An arginine in a lysine- and arginine-rich loop marked the binding site on the target, a DUF4158 domain-containing protein from Streptosporangiaceae. Beside this basic stretch lay a helix bearing several glutamates. Every structure and binding outcome reported here was predicted by computation, and none came from an assay.

Target sequence, possibly a single domain of the protein: MAVDYLSDEQVRRYGAFVADPTPEELEQFFFLDEQGLVEARKKRRKHNRLGWSVQWGTVRMLGTFLEDPIEVPWAVVDYVAEQLGIDDPSCIKQYAERSETQYEHTGEIRKLLTFREFAEAEE

Starting binder, a 75-residue minibinder: SDLEQIARKRIEMNSYIKQMDNYEEGAEEDERLDDKIYTLVVQIKALADEAAKYAPKEIVDQLQEIFSALKKLVL

A model of the two together, with the target as the first chain:
Amino acid sequence: MAVDYLSDEQVRRYGAFVADPTPEELEQFFFLDEQGLVEARKKRRKHNRLGWSVQWGTVRMLGTFLEDPIEVPWAVVDYVAEQLGIDDPSCIKQYAERSETQYEHTGEIRKLLTFREFAEAEE
Amino acid sequence: SDLEQIARKRIEMNSYIKQMDNYEEGAEEDERLDDKIYTLVVQIKALADEAAKYAPKEIVDQLQEIFSALKKLVL
């Protein structure tokens, strides 16, 4: 409802980074816990591990997936890459060219978030 | 046929996978082979989706299992 009459520019800003995340936001959304590390490490290539993990944190912070999943602050990419042991985070540029992989990853992330919500709502 | 094309592309893809064993991750040829593998997986998906429109259920199930295994190469 809120987005029905927004301009294209307003829609882009609503679901995008407007500034670098604070250190608290990086720890809250982009720190890879046990689940995140297990899922990221299932990805065969460095660029896929990095891209998946950036998307994982992005959707948790922004509530939506980005149209270009690597259009994020460098601080985000660097913070995630360090946790994955990736020496050259510029490999994420290869992920940008892999739309089929990106699509599959969004599906995976949606399922993981749905399962996590059910587990946390347990009685 | 779509099934014949899928079989040929799988053979080609397996050749690239074997060649990758000769290179470290991130080497120029490793990256080229990885790109070729990604392209083939996308092409196989398109062929499998098309074949699924007319193939018997048993064939559709086999195509889905093949693609499920192939997705691991690009995820």
């Amino acid at each position: 409802m809120a987005v029905d009459y927004l301009s294209d520019e307003q829609v882009r800003r609503y679901g995008a980074f407007v500034a670098d995340p604070t250190p608290e936001e990086l720890e809250q959304f982009f720190f890879l816990d046990e689940q995140g590390l297990v899922e990221a490490r299932k990805k065969r290539r460095k660029h896929n591990r990095l891209g998946w993990s950036v998307q994982w944190g992005t959707v948790r912070m922004l509530g939506t997936f980005l149209e270009d999943p690597i259009e994020v602050p460098w601080a985000v990419v660097d913070y995630v890459a360090e946790q994955l042991g990736i020496d050259d985070p510029s490999c994420i540029k290869q992920y940008a060219e892999r739309s089929e992989t990106q699509y599959e990853h969004t599906g995976e992330i949606r399922k993981l978030l749905t399962f996590r919500e059910f587990a946390e709502a347990e009685e | 046929s779509d099934l014949e094309q899928i079989a040929r592309k799988r053979i080609e893809m397996n050749s690239y996978i074997k060649q990758m064993d000769n290179y470290e991750e991130g080497a120029e040829e490793d990256e080229r082979l990885d790109d070729k593998i990604y392209t083939l997986v996308v092409q196989i998906k398109a062929l499998a989706d098309e074949a699924a429109k007319y193939a018997p259920k048993e064939i559709v199930d086999q195509l889905q299992e093949i693609f499920s295994a192939l997705k691991k190469l690009v995820l």

The arginine was target R45, and it began in salt bridges with D30 and D34 on the binder's second helix. Binder D34 also reached target R44 and R98. Binder Y38 lay against target R98 and E100, while the binder's third helix and tail met target N48, T101 and E104. Each step was made on the working design, the best binder up to that point, and compared with it.

The first step changed the binder by E25Y, Y38L and V74I, and a large impairment of binding was predicted. Loop residue E25 had hydrogen-bonded to the backbone of target K46, Y38 to that of target S99 and E100, and the backbone of V74 to target N48 and T101. The variant could not be placed reliably on the target. Leucine cannot make tyrosine's hydrogen bonds, but no single substitution could be blamed.

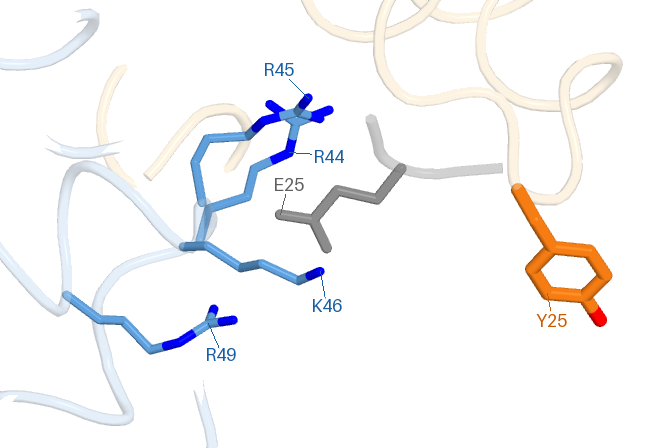
E25Y near target R44, R45, K46 and R49, with the variant laid onto the earlier pose, the old side chain gray, the new one orange and target residues blue. Dashes in these pictures mark polar contacts in a single prediction; a bond that most other predictions lack is treated as absent in the text.

With L75T, modelled association was on par with the working design. The terminal leucine had touched target E104 and made backbone hydrogen bonds to target R44 and N48. Threonine rested against target E104 and H105, its backbone now bonding to H105, while binder V74 lost its bond to target N48. The tail seemed to have traded one attachment for another, and the substitution was not kept.

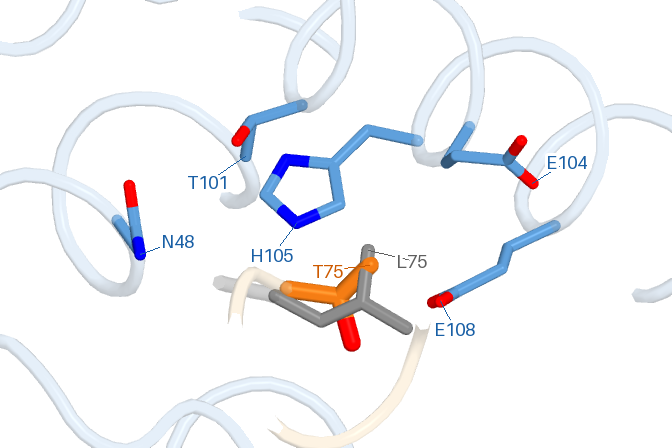
L75T with target N48, T101, E104, H105 and E108.

The Y38K substitution sharply reduced predicted affinity. The tyrosine ring had lain against target R98 and E100, and with lysine no dependable binding mode emerged. This substitution came alone, so it showed that position 38 mattered. A flexible, positive chain was probably a poor replacement for a flat ring with a hydrogen-bonding tip, even with a target glutamate nearby.

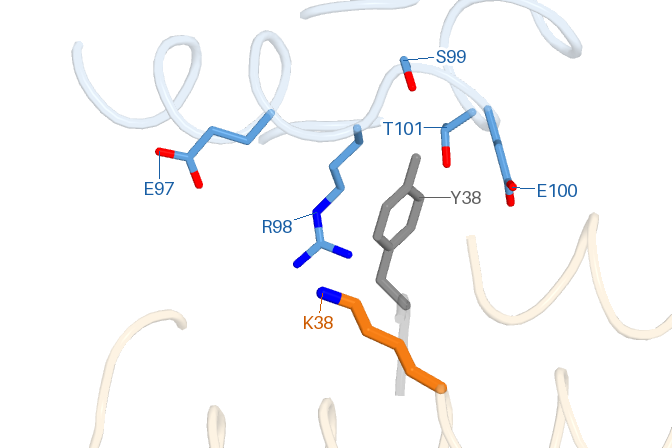
Y38K with target E97, R98, S99, E100 and T101.

After D34Q, Y38D and L73D, computed binding deteriorated. Glutamine removed the charge with which D34 had engaged target R44, R45 and R98, and aspartate replaced the ring at 38. L73, on the third helix, had only grazed target R44. The variant's placement was too uncertain for new contacts to be read, and the loss could not be apportioned.

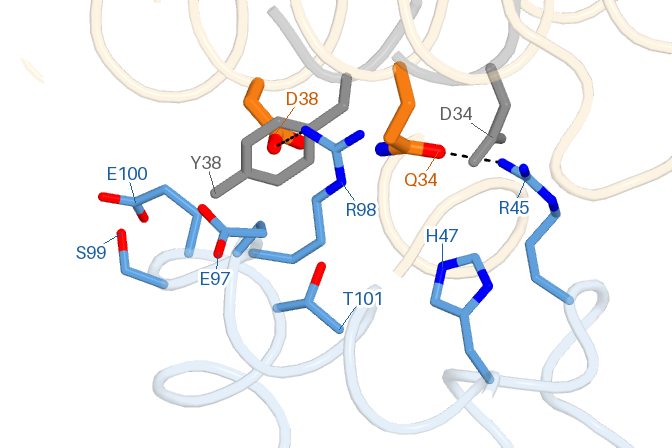
Y38D and D34Q with target R45, H47, R98, S99 and E100.

The M20S, E31M and L75V variant was expected to keep the affinity of the working design. Position 20, on the first helix, remained marginal to target R45. M31 settled against target Q94, which the glutamate had only brushed, and binder D34 gained a hydrogen bond to target H47. V75 retained contact with target R44 and E104 but not N48. These small exchanges may have cancelled, and none was carried forward.

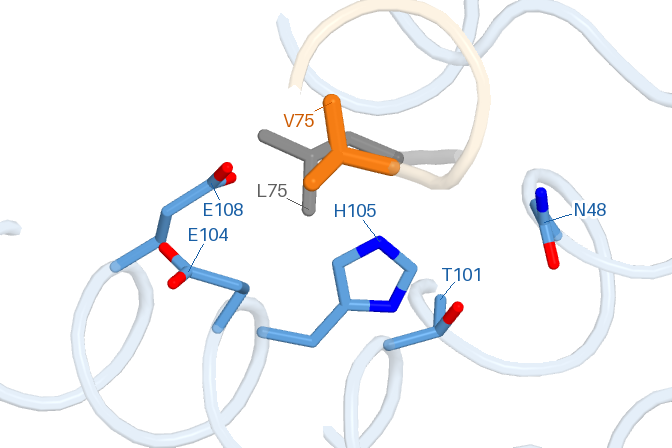
L75V with target N48, T101, E104, H105 and E108.

The binder was next changed by D34S, Y38K and V74I, and predicted binding was severely impaired. Serine could not maintain the salt bridges of D34 to the target's arginines, and the ring at 38 was gone. No trustworthy complex was obtained. Y38K had done comparable damage alone, so little could be learned about the other two substitutions.

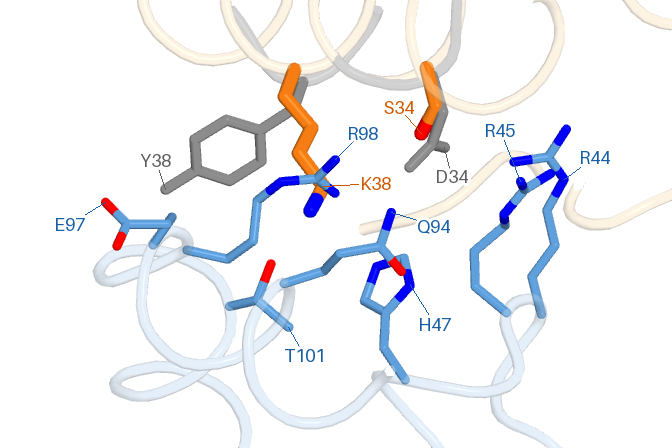
Y38K and D34S near target R44, R45, H47 and R98, with the variant laid onto the earlier pose.

For the binder carrying F67I, predicted association matched the working design. F67, on the third helix, had just reached target E100, and isoleucine made no lasting contact. Binder E25 lost its packing against target K46, K71 its salt bridge to target E104, and V74 its bond to target N48. Those losses did not show in the outcome, and the phenylalanine stayed.

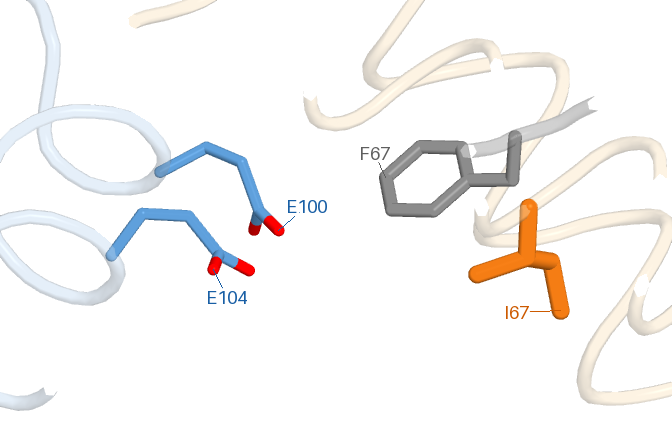
F67I with target E100 and E104.

The N14L, L70V and L75M substitutions together greatly enhanced predicted affinity. Positions 14 and 70 had no sustained contact with the target before or after. Where L75 had leaned on target E104, M75 lay across target E100, T101 and E104 and made a backbone hydrogen bond to target H105, giving up those to R44 and N48. Binder E25 gained packing against target R45 and E31 against target Q94, though V74 lost its bond to target T101. Methionine's long, flexible chain may have fitted this helix surface better, but effects of the other two on the binder's fold could not be excluded. All three entered the working design.

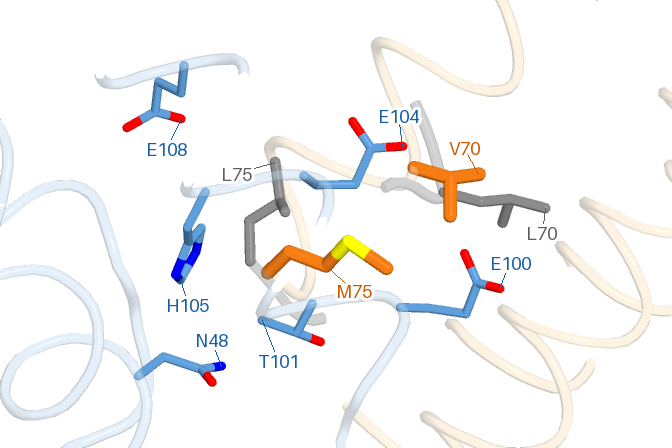
L75M and L70V with target N48, E100, T101, E104, H105 and E108.

After E25A, modelled binding worsened. The loop glutamate had lain along target R45 and K46, forming a salt bridge with the former and a hydrogen bond to the backbone of the latter. Alanine merely skimmed target R44. Binder L73 moved against target R44, while E31 left target Q94. The basic loop appeared to favor a long acidic side chain here, and E25 was retained.

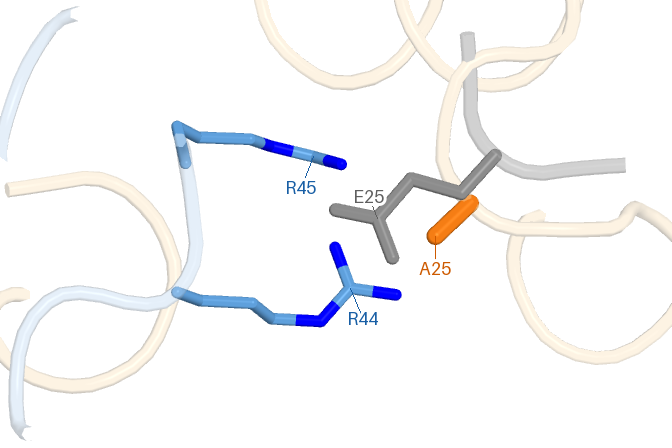
E25A with target R44 and R45, the old binder laid onto the new pose.

The I37A variant was predicted to gain affinity. Neither residue at this second-helix position held a contact with the target. Elsewhere, binder I17 came to rest against target R44, M20 against target R45 and F67 against target E104. Removing bulk may have let the binder's helices settle so that the first and third sat closer to the target. I37A joined the working design.

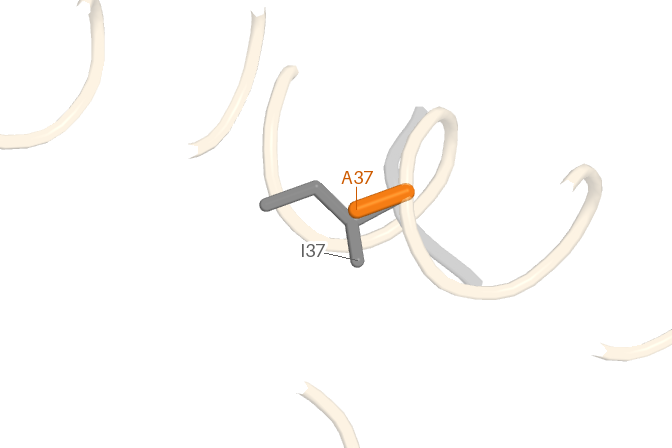
I37A, with no target residue close enough to be drawn.

The binder was then changed by M20E, E25D and F67H, and the computed result was impaired binding. E20 replaced methionine's packing against target R45 with salt bridges to target R44 and R45. The shorter D25 paired with target K46 but no longer held R45. H67 lost touch with target E104, and binder K71 lost its salt bridge to target E108. The new charge pairs apparently did not make up for what was lost, and the set was dropped.

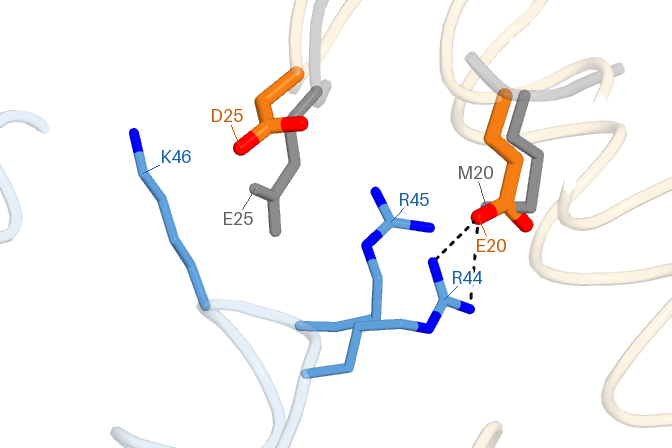
E25D and M20E with target R44, R45 and K46.

With D35E, expected association was level with the working design. The aspartate had formed a salt bridge with target R98, whereas the longer glutamate made only glancing contact. That bridge therefore seemed dispensable, perhaps because binder D34 also engaged the same arginine. D35 remained.

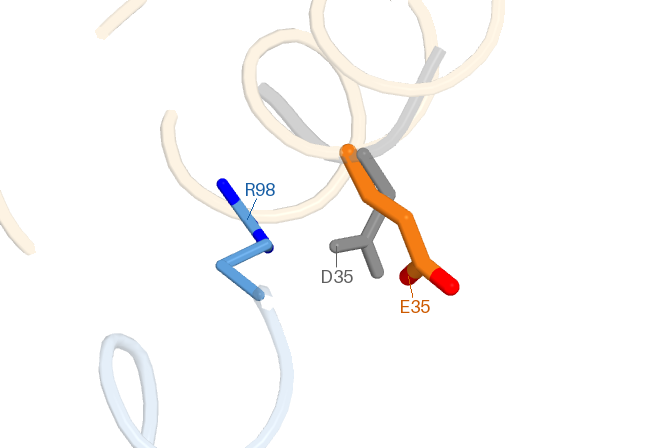
D35E with target R98.

The D30W, Y38D and M75S substitutions strongly reduced predicted affinity. They removed the partner in a salt bridge to target R45, the ring against target R98 and E100, and the long side chain across target E100, T101 and E104. The variant found no credible position on the target. With several parts of the interface altered at once, the cost of each was unknown.

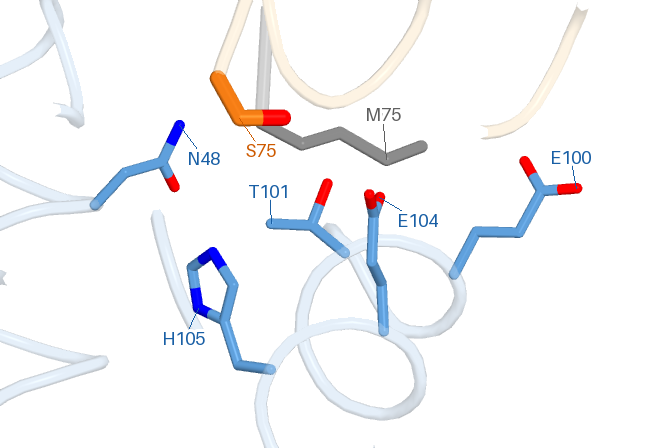
M75S with target N48, E100, T101, E104 and H105.

After Q5E, D30Y and M75Q, computed binding deteriorated markedly. Position 5 stayed away from the interface. Y30 lay against target R45 and hydrogen-bonded to target R44, but could not form the old salt bridge. Q75 left target E100, T101 and E104 for target K43, with hydrogen bonds to target R44, R45, N48 and H105. Binder E31 picked up a salt bridge to target R45, while I17 and M20 lost their packing on the target's basic loop. The added polar contacts seemed a poor exchange, though no substitution was isolated.

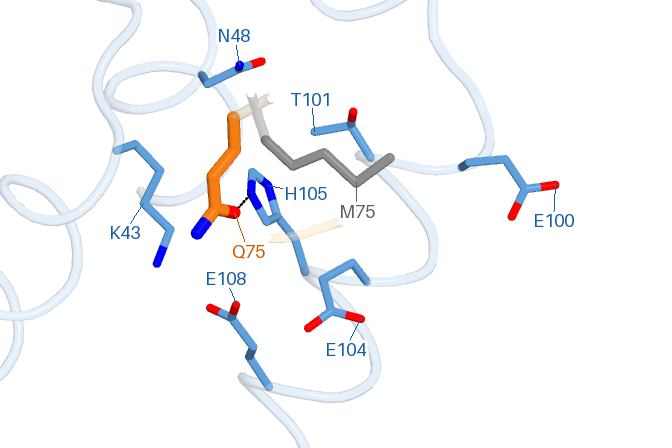
M75Q with target K43, N48, E100, T101, E104 and H105.

The K72R variant was expected to bind about as well as the working design. At this third-helix position, lysine and arginine alike were only on the fringe of target K42 and R44. The charge was unchanged and no contact was gained, which fitted the neutral result. K72 was kept.

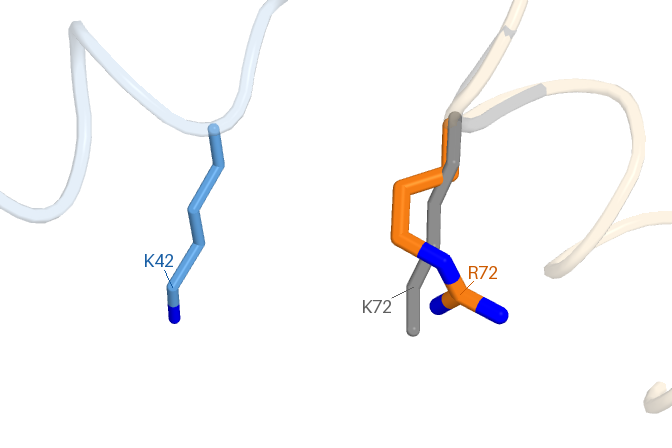
K72R with target K42.

The binder was changed by D34G, and impairment was predicted. The aspartate had bridged target R45 and R98, while glycine offered only a backbone hydrogen bond to R45. Binder I17 left target R44, and M20 shifted from target R45 to R44. New salt bridges from binder D21 to target R44 and E25 to target R49 did not compensate. The lost charge was a likely cause, although glycine may also have loosened the helix.

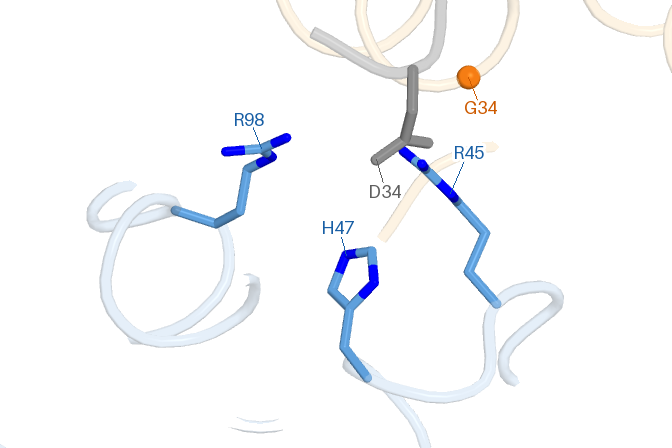
D34G with target R45, H47 and R98.

For the binder carrying R10L, V70L and M75L, modelled association was disfavored relative to the working design. Positions 10 and 70 remained off the interface. L75 touched target T101 and E104 and made backbone bonds to target N48 and H105, but lacked methionine's contact with target E100. Binder V41 and K45 met E100 instead, while I17 and M20 lost their hold on target R44 and R45, and E25's salt bridge moved from target R45 to R49. This supported the earlier V70 and M75 pairing without separating the two or ruling out an effect of R10L.

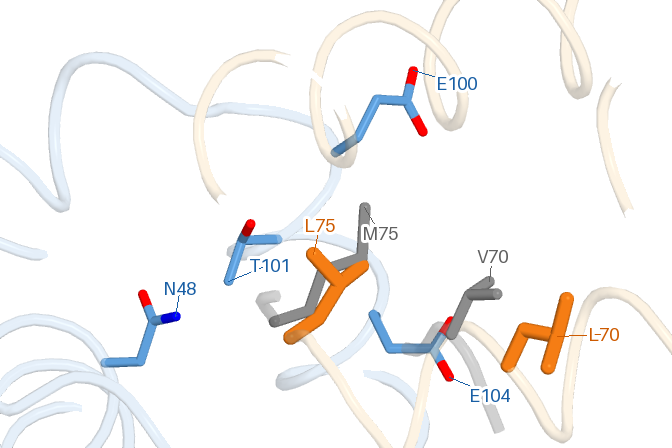
M75L and V70L with target N48, E100, T101 and E104.

The Y38R substitution greatly lowered predicted affinity. Arginine still lay against target R98, but it brought like charges together and lost tyrosine's contact with target E100 and hydrogen bonds to the target backbone. Binder E31 left target Q94 for salt bridges with target R45 and R98, and E25 lost its bridge to R45. Repulsion probably contributed here and with lysine. Variants with leucine or aspartate at 38 had also fared poorly, albeit alongside other substitutions, which suggested that the ring and its hydroxyl mattered too.

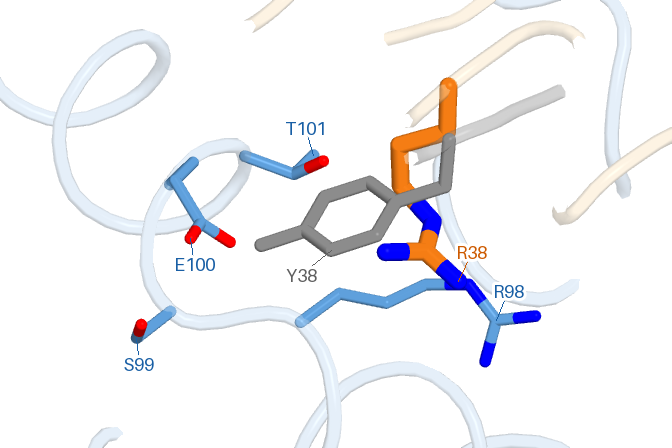
Y38R with target R98, S99, E100 and T101.

After D30N, K71I and L73M, predicted binding fell steeply. N30 reduced the salt bridge with target R45 to a hydrogen bond. I71 touched target E100 and E104 but could not reproduce lysine's salt bridges to target E104 and E108. M73 lost the backbone hydrogen bond to target R44, and binder I17, E31 and V42 also lost contacts. Removing complementary charges on both sides of the site was a plausible cause, though their shares were unresolved.

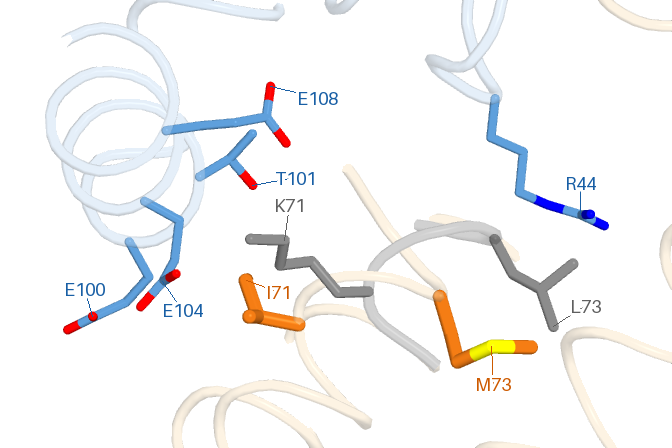
K71I and L73M with target R44, E100, T101, E104 and E108.

The best design overall carried N14L, I37A, L70V and L75M. It was predicted to bind far better than the starting binder, and its interface was modelled with confidence.

Final sequence: SDLEQIARKRIEMLSYIKQMDNYEEGAEEDERLDDKAYTLVVQIKALADEAAKYAPKEIVDQLQEIFSAVKKLVM

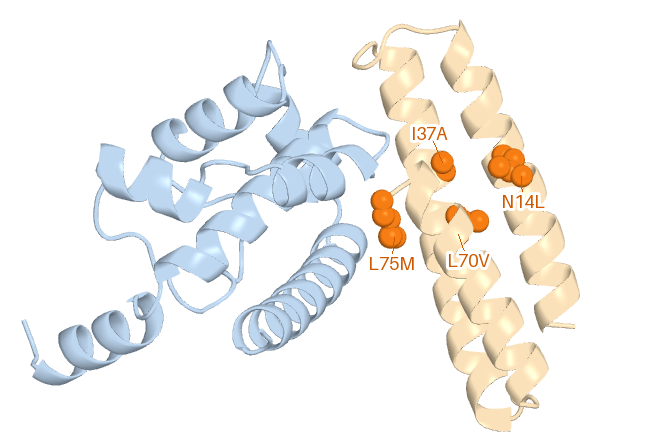
The whole final complex, with the target pale blue, the binder pale orange and the side chains that differ from the start as orange spheres.

The predictions favored a binder that met the target's basic patch with acids and its acidic helix with nonpolar side chains and a lysine. Tyrosine at binder position 38, against target R98 and E100, was the clearest requirement. Glutamate at 25 and aspartate at 34, both engaging target R45, were each supported by a single substitution. Aspartate at 30, lysine at 71 facing target E104 and E108, and methionine at 75 across target E100, T101 and E104 were also favored, though that evidence came from combined changes. Away from the interface, a small alanine at 37 helped, apparently by bringing binder I17, M20 and F67 against the target, and L14 and V70 arrived with the largest gain. Positions 35 and 72 tolerated conservative swaps. The predictions argued against replacing Y38, particularly with a positive residue, against removing the acids around target R45, and against giving up close packing merely to add polar contacts.